User: A binder for this bacterial metal-sulfur cluster assembly factor has to cover loops and helices where oily side chains sit among exposed backbone groups and an acidic residue. What chemistry suits such a mixed surface?

Target: MDERVLDALREVIDPETGLDIVSMGLVYGAEVDGDGVRVRLTMTSAACPMGDEIVEEAEAVLARVFHDRARVDVELVWDPPWTPERMTDEARAFFGWEGE

Starting binder: GWRELVKENIEVVERFLKILRRYYRKNRKNKEIRKLVRSRMKYYEAEVEHLKRALEEDYGFSEEDLESALKFRKRVFKVLLREIRELEQ

Computed backbone of the complex, before any changes:
């Protein structure tokens, strides 16, 4: 994944946990291709109400950071389903999550 | 089935809201606690509404996803309470 895209996405906070979406393992794809930035995001569950808001916030952050690109595309995806193992080691430790 | 799991999730989140309202009232002068609690209450209020709409509109969530979501939700709330208590210290 593109590191500059990931660094920008660290500004986007998961409102349930208070952690950024990168630490939460919610970023499934982050790419720069020609004139565009392409991001695939998920949420911790399909029952989460904040998917559209998170996409909008990510779009706004990327449009600002990559203002020189013709296209920013952020897509909400559900496959594979998110699991706590996708969180960083630090995020899992914060929640006391042992992976079982 | 999935509808029963959605109802269970609603009940759990409604209990979280009751607990957070108590912390909000208890901590009238602590701006940091009040900001944290109000922010999480807004999230949980939206979540209750989303889950209730799911029952009305027959969203058909997977039982496995709902069970995982409930487990994660309880873990996150437990940590939130710990954070609030630490800020009260």

Reply: Every structure and binding effect here is computed, not measured. Each design is compared with the template, the best binder so far. Swaps are always in the binder, and the residues they contact belong to the target.

User: Binder loop residue F61 rests on target A46 and A47. Quick check on F61->Y: predicted gain, loss, or wash?

Reply: Loss. Tyrosine keeps both contacts, while binder D65 gains a hydrogen bond to target S45 and binder R75 leaves target F95. These shifts don't clearly explain the drop.

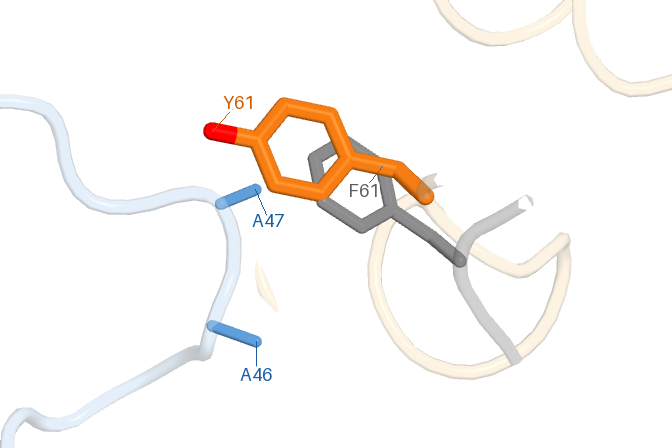
F61->Y beside target A46 and A47, with the old side chain gray, the new one orange and target residues blue. In every panel, a dashed line is a polar contact in that particular model; the discussion ignores those that don't recur across predictions.

User: Binder A46, in helix 2, sits against target P49. Assume A46->L is introduced. Is binding predicted to drop?

Reply: No, it stays about level. Leucine only grazes P49 and M50, so its bulk apparently adds little. Alanine stays.

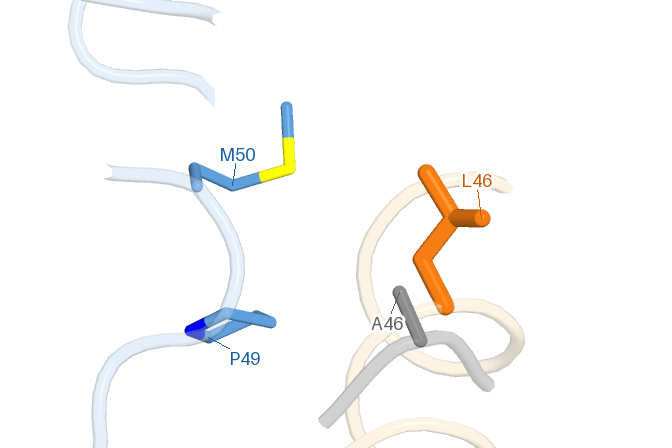
A46->L beside target P49 and M50.

User: F72, in binder helix 3, contacts target T17, M24, T44, W82 and W97. Is F72->L a stronger or weaker binder in the model?

Reply: Weaker. Leucine picks up E16 but loses M24 and W82, and binder R40 shifts its hydrogen bond from target T17 to P15. This pocket probably needs a broad ring to fill it.

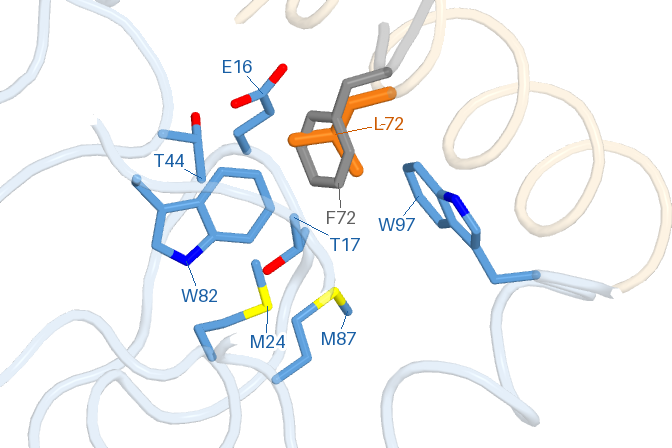
F72->L among target T17, M24, T44, W82 and W97.

User: In the same pocket, classify F72->I as predicted to enhance affinity, reduce it, or be neutral.

Reply: Affinity-reducing, by a wide margin. Isoleucine reaches only W82 and W97, and binder R40 again leaves target T17. Branching close to the backbone likely fits even less well.

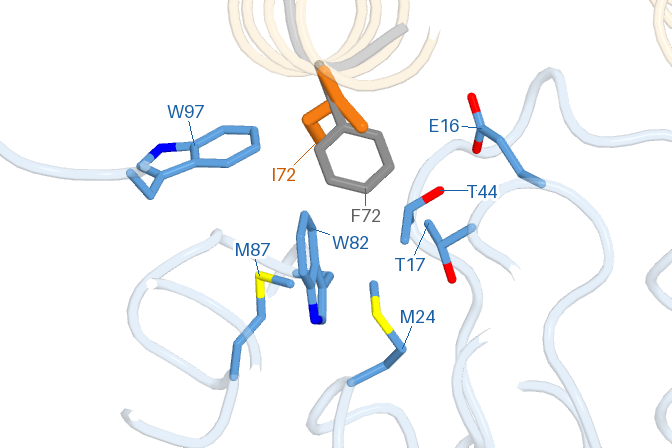
F72->I among target T17, M24, T44, W82 and W97.

User: Comment on whether F72->N, at that position again, favors or disfavors modelled binding.

Reply: It strongly disfavors it, and no reliable bound arrangement emerges. A small polar amide is presumably a poor substitute for a ring among greasy neighbors.

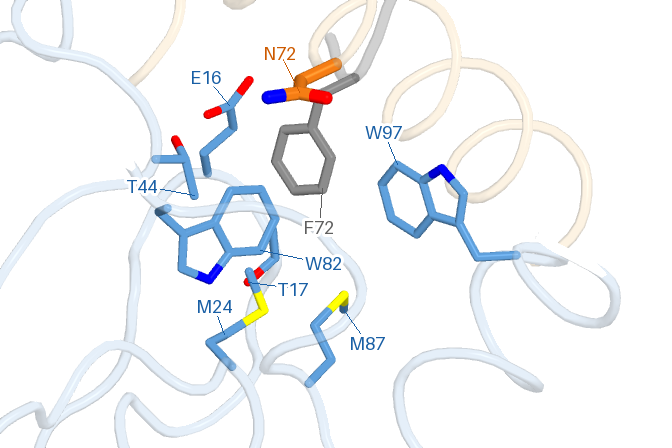
F72->N among target T17, M24, T44, W82 and W97.

User: Binder R73 brushes target E16, and binder R82 hydrogen-bonds to target F94's backbone. Do F72->L, R73->Q and R82->Y together weaken or strengthen predicted binding?

Reply: They weaken it greatly, leaving no dependable placement to inspect. F72->L alone costs less, so the other swaps probably contribute.

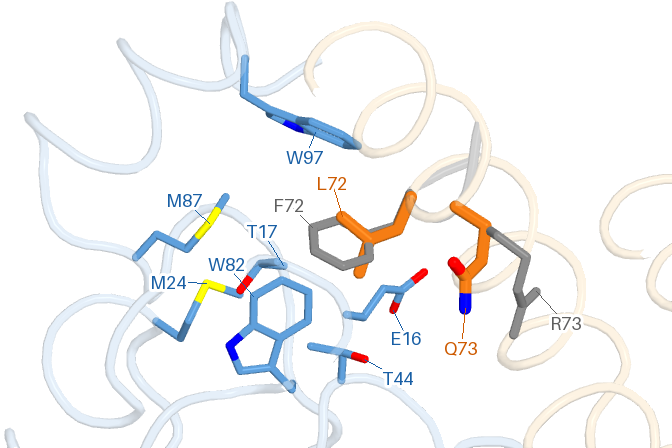
F72->L and R73->Q, overlaid on the template's pose, near target E16, T17, W82 and W97.

User: E47, in binder helix 2, lies on target P49, close to target E16. For E47->L, is the forecast gain, loss, or wash?

Reply: Gain. Leucine keeps the P49 contact and removes a negative charge near E16, likely relieving repulsion. This design becomes the template.

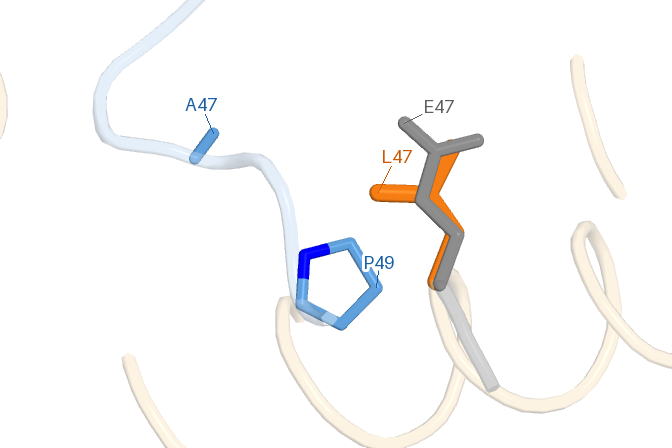
E47->L beside target A47 and P49.

User: Binder R40 lies against target E16 and T17, bonding to T17's backbone. Binder A46 skims P49, and V79 meets F94 and F95. With R40->V, A46->Y and V79->F, is binding predicted to drop?

Reply: Yes, sharply. The new tyrosine covers P49 and M50 and the phenylalanine keeps both partners, but valine makes no lasting contact. Binder Y43 and R75 also lose hydrogen bonds. Losing arginine's grip is a plausible cause, though no swap is isolated.

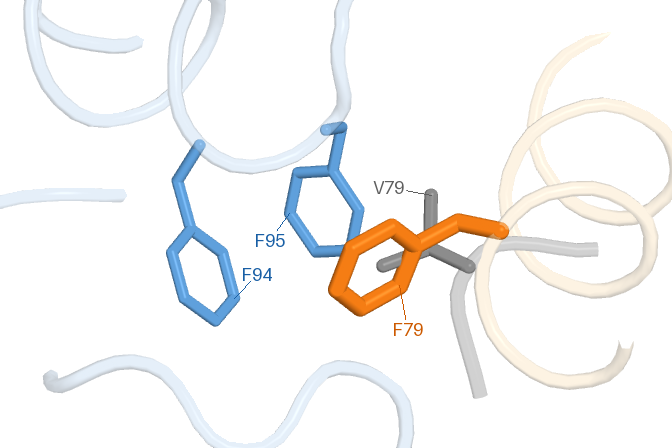
V79->F beside target F94 and F95.

User: H50, in binder helix 2, touches target A47 and P49 and hydrogen-bonds to A47's backbone. Is H50->F expected to bind more strongly or weakly than the template?

Reply: More strongly. Phenylalanine gives up that bond but covers A47, C48 and P49, while binder R73 now bonds to A47's backbone. A nonpolar ring seems to suit this loop, with arginine supplying the polar partner. The template now carries L47 and F50.

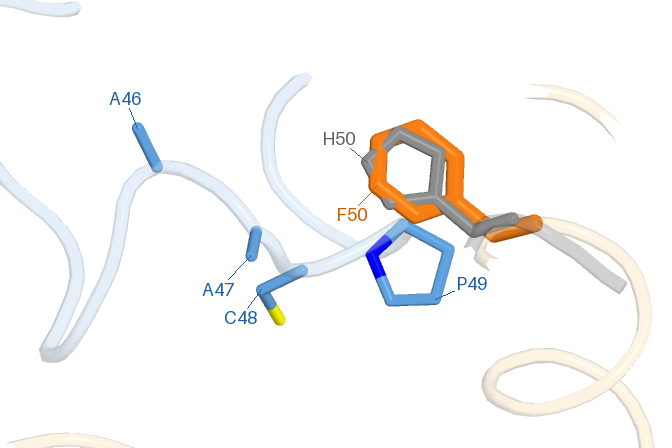
H50->F beside target A46, A47, C48 and P49.

User: Binder K42 has no stable contact. Y43 touches target P15, E16, C48 and M50, hydrogen-bonding to E16, and V79 meets F94 and F95. Classify the predicted effect of K42->R, Y43->F and V79->T.

Reply: Affinity-enhancing. R42 still has no stable partner, F43 trades the hydrogen bond for contact with P49, and T79 keeps valine's neighbors. Binder K71 also settles against target W97. Better nonpolar packing may help, but no single swap can claim the credit. All three join the template.

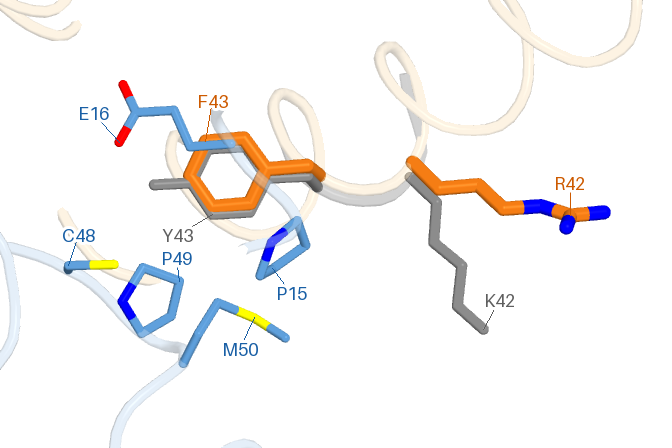
Y43->F and K42->R with target P15, E16, C48, P49 and M50.

User: Binder F50 covers target A47 through P49, F61 rests on A46 and A47, and E83 touches F94. Do the predictions favor or disfavor F50->Y, F61->W and E83->Q together?

Reply: They heavily disfavor them. Each keeps its partners, but binder D65 loses hydrogen bonds to target S45 and A46. The larger rings may crowd this loop.

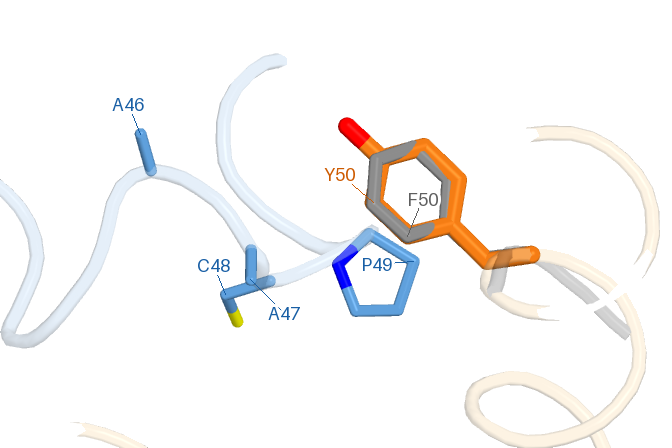
F50->Y beside target A46, A47, C48 and P49.

User: R82, in binder helix 3, bonds to target F94's backbone. Does R82->W weaken or strengthen computed binding?

Reply: Neither, it's about steady. Tryptophan loses the bond and scarcely reaches F94, suggesting this bond matters little. Arginine stays.

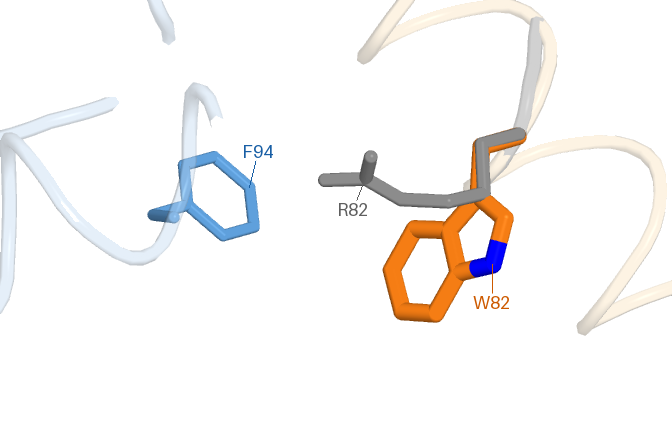
R82->W beside target F94.

User: Binder L47 sits on target P49, F50 on A47 through P49, and K71 on W97. L47->D, F50->Y and K71->R: predicted gain, loss, or wash?

Reply: Loss. Y50 adds a bond to target A46's backbone, but D47 returns negative charge near E16, R71 loses W97, and binder D65 leaves target S45. Renewed repulsion would fit the earlier E47->L result, though the causes are entangled.

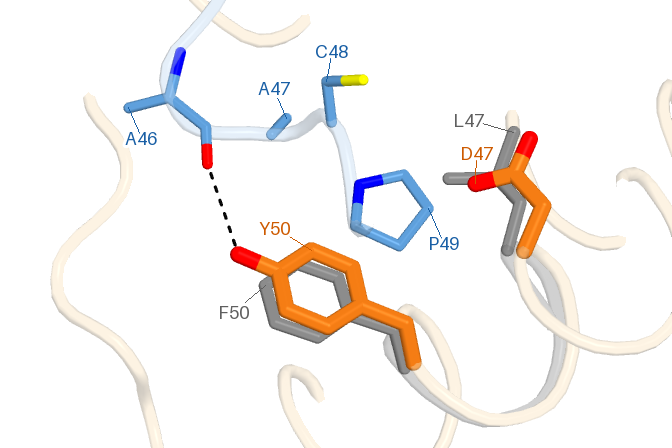
F50->Y and L47->D beside target A46, A47, C48 and P49.

User: Binder F43 spans target P15, E16 and C48 through M50, L47 touches P49, and E83 touches F94. Assume F43->W, L47->K and E83->V. Is binding predicted to drop?

Reply: Yes, steeply. Tryptophan loses C48 and P49, the lysine and valine hardly reach their partners, and binder R40 leaves target T17. Poorer packing may outweigh any attraction between lysine and E16.

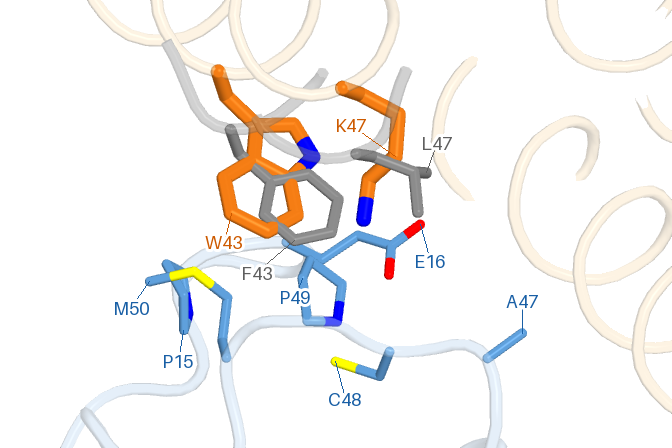
F43->W and L47->K with target P15, E16, C48, P49 and M50.

User: Binder F50 and F61 together cover target A46 through P49, and L66 grazes A47. With F50->E, F61->T and L66->V, is the modelled binder stronger or weaker?

Reply: Weaker. E50 loses C48, T61 and V66 have no persistent contact, and binder D65 leaves target S45. Removing both rings probably uncovers this nonpolar loop.

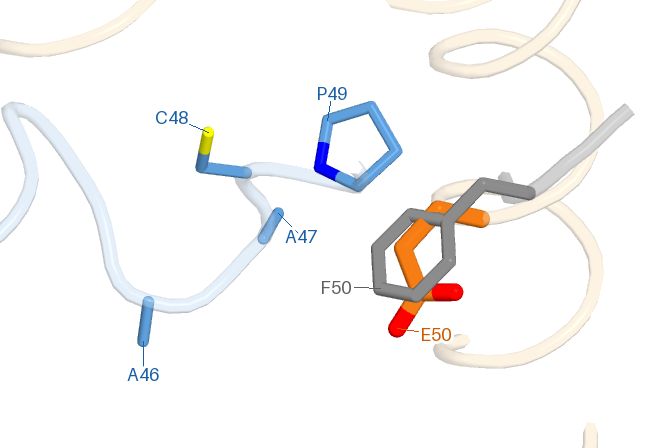
F50->E beside target A46, A47, C48 and P49.

User: Binder F43 contacts target P15, E16, C48, P49 and M50. Classify the predicted effect of F43->A alone.

Reply: Roughly neutral, although alanine keeps only P15. Binder F72 and R73 gain contacts with target F95 and E16 respectively, which may compensate. The ring appears dispensable despite its many neighbors, but the template keeps it.

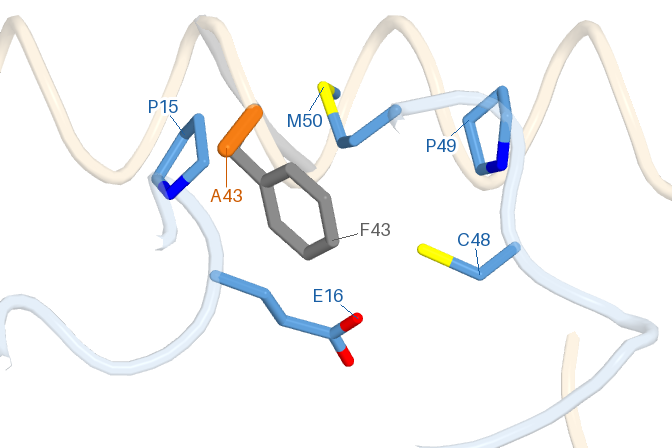
F43->A with target P15, E16, C48, P49 and M50.

User: Binder F72 now touches target M87 as well as T17, M24, T44, W82 and W97. Does F72->M favor or disfavor predicted binding?

Reply: It disfavors it. Methionine gains F95 but loses M24, T44 and M87, and binder R40 slips from target E16 and T17 toward P15. A flexible chain apparently cannot fill the space as the ring does.

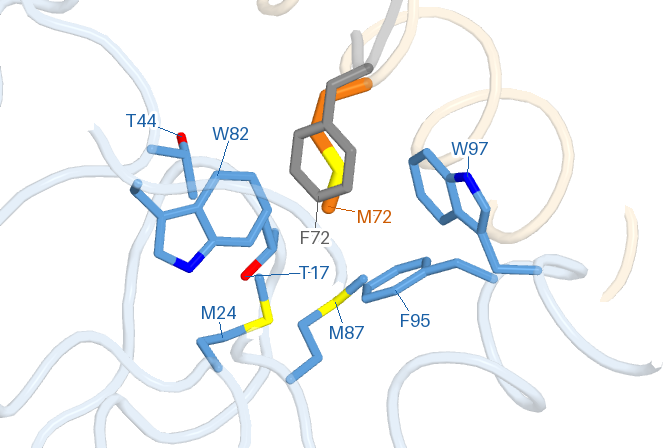
F72->M among target T17, M24, T44, W82, M87, F95 and W97.

User: Binder R40 bonds to the backbone of target E16 and T17, L47 touches P49, and F61 rests on A46 and A47. Do R40->Y, L47->V and F61->L weaken or strengthen modelled binding?

Reply: They weaken it greatly. Y40 keeps both bonds but stops packing against T17, V47 keeps P49, and L61 loses its hold. Binder F50 also leaves target C48. Thinner loop coverage and the lost positive charge are both candidate causes.

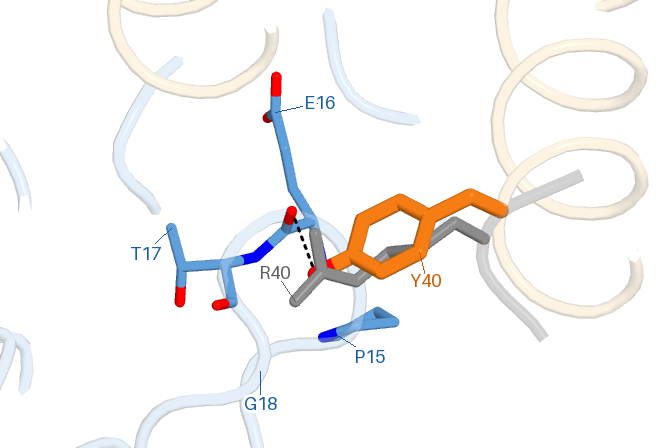
R40->Y beside target P15, E16, T17 and G18.

User: Binder R73 forms a salt bridge with target E16 and bonds to A47's backbone. F43 spans P15, E16 and C48 through M50, and F61 covers A46 and A47. F43->I, F61->I and R73->Y: predicted gain, loss, or wash?

Reply: A large loss, with no trustworthy complex. Since position 43 tolerates alanine, suspicion falls more on the lost F61 ring and R73 salt bridge, though isoleucine could bring its own problems.

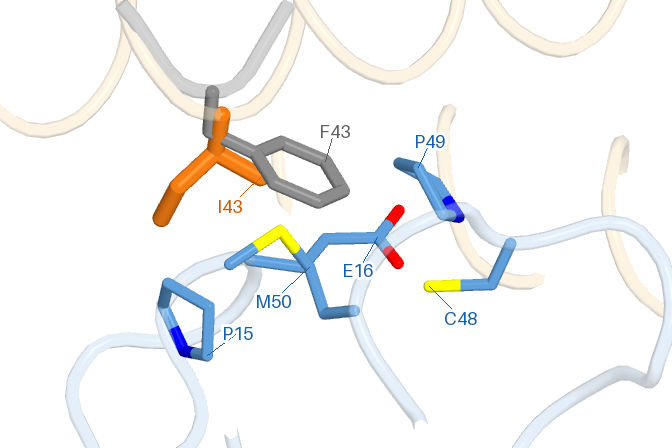
F43->I, overlaid on the template's pose, with target P15, E16, C48, P49 and M50.

User: Which design comes out best overall?

Reply: The template carrying K42->R, Y43->F, E47->L, H50->F and V79->T. It is predicted to bind far better than the starting binder, with a confidently modelled interface.

Final binder: GWRELVKENIEVVERFLKILRRYYRKNRKNKEIRKLVRSRMRFYEALVEFLKRALEEDYGFSEEDLESALKFRKRVFKTLLREIRELEQ

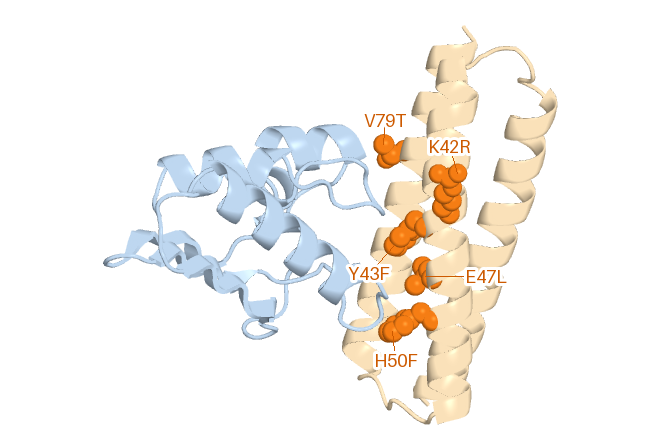
The whole final complex, with the target pale blue, the binder pale orange and side chains that differ from the start as orange spheres.

User: What does this target want from a binder?

Reply: The predictions most clearly favor phenylalanine at binder position 72, filling the pocket of target T17, M24, T44, W82, M87 and W97. They also favor nonpolar cover for the target's loop from A46 to P49, with phenylalanine at binder positions 50 and 61 and leucine at 47.

Around that core, binder R40 and R73 supply positive charge near target E16 and bonds to exposed backbone, while binder D65 holds target S45 and A46. Their support is less direct, since none is swapped alone. Binder K71, R75, V76 and T79 line the target's aromatic patch of F94, F95 and W97. Binder positions 43, 46 and 82 each tolerate a very different side chain, without predicted benefit.

The predictions argue against an acid at binder position 47, an aliphatic or small polar residue at 72, and even an added hydroxyl at 61.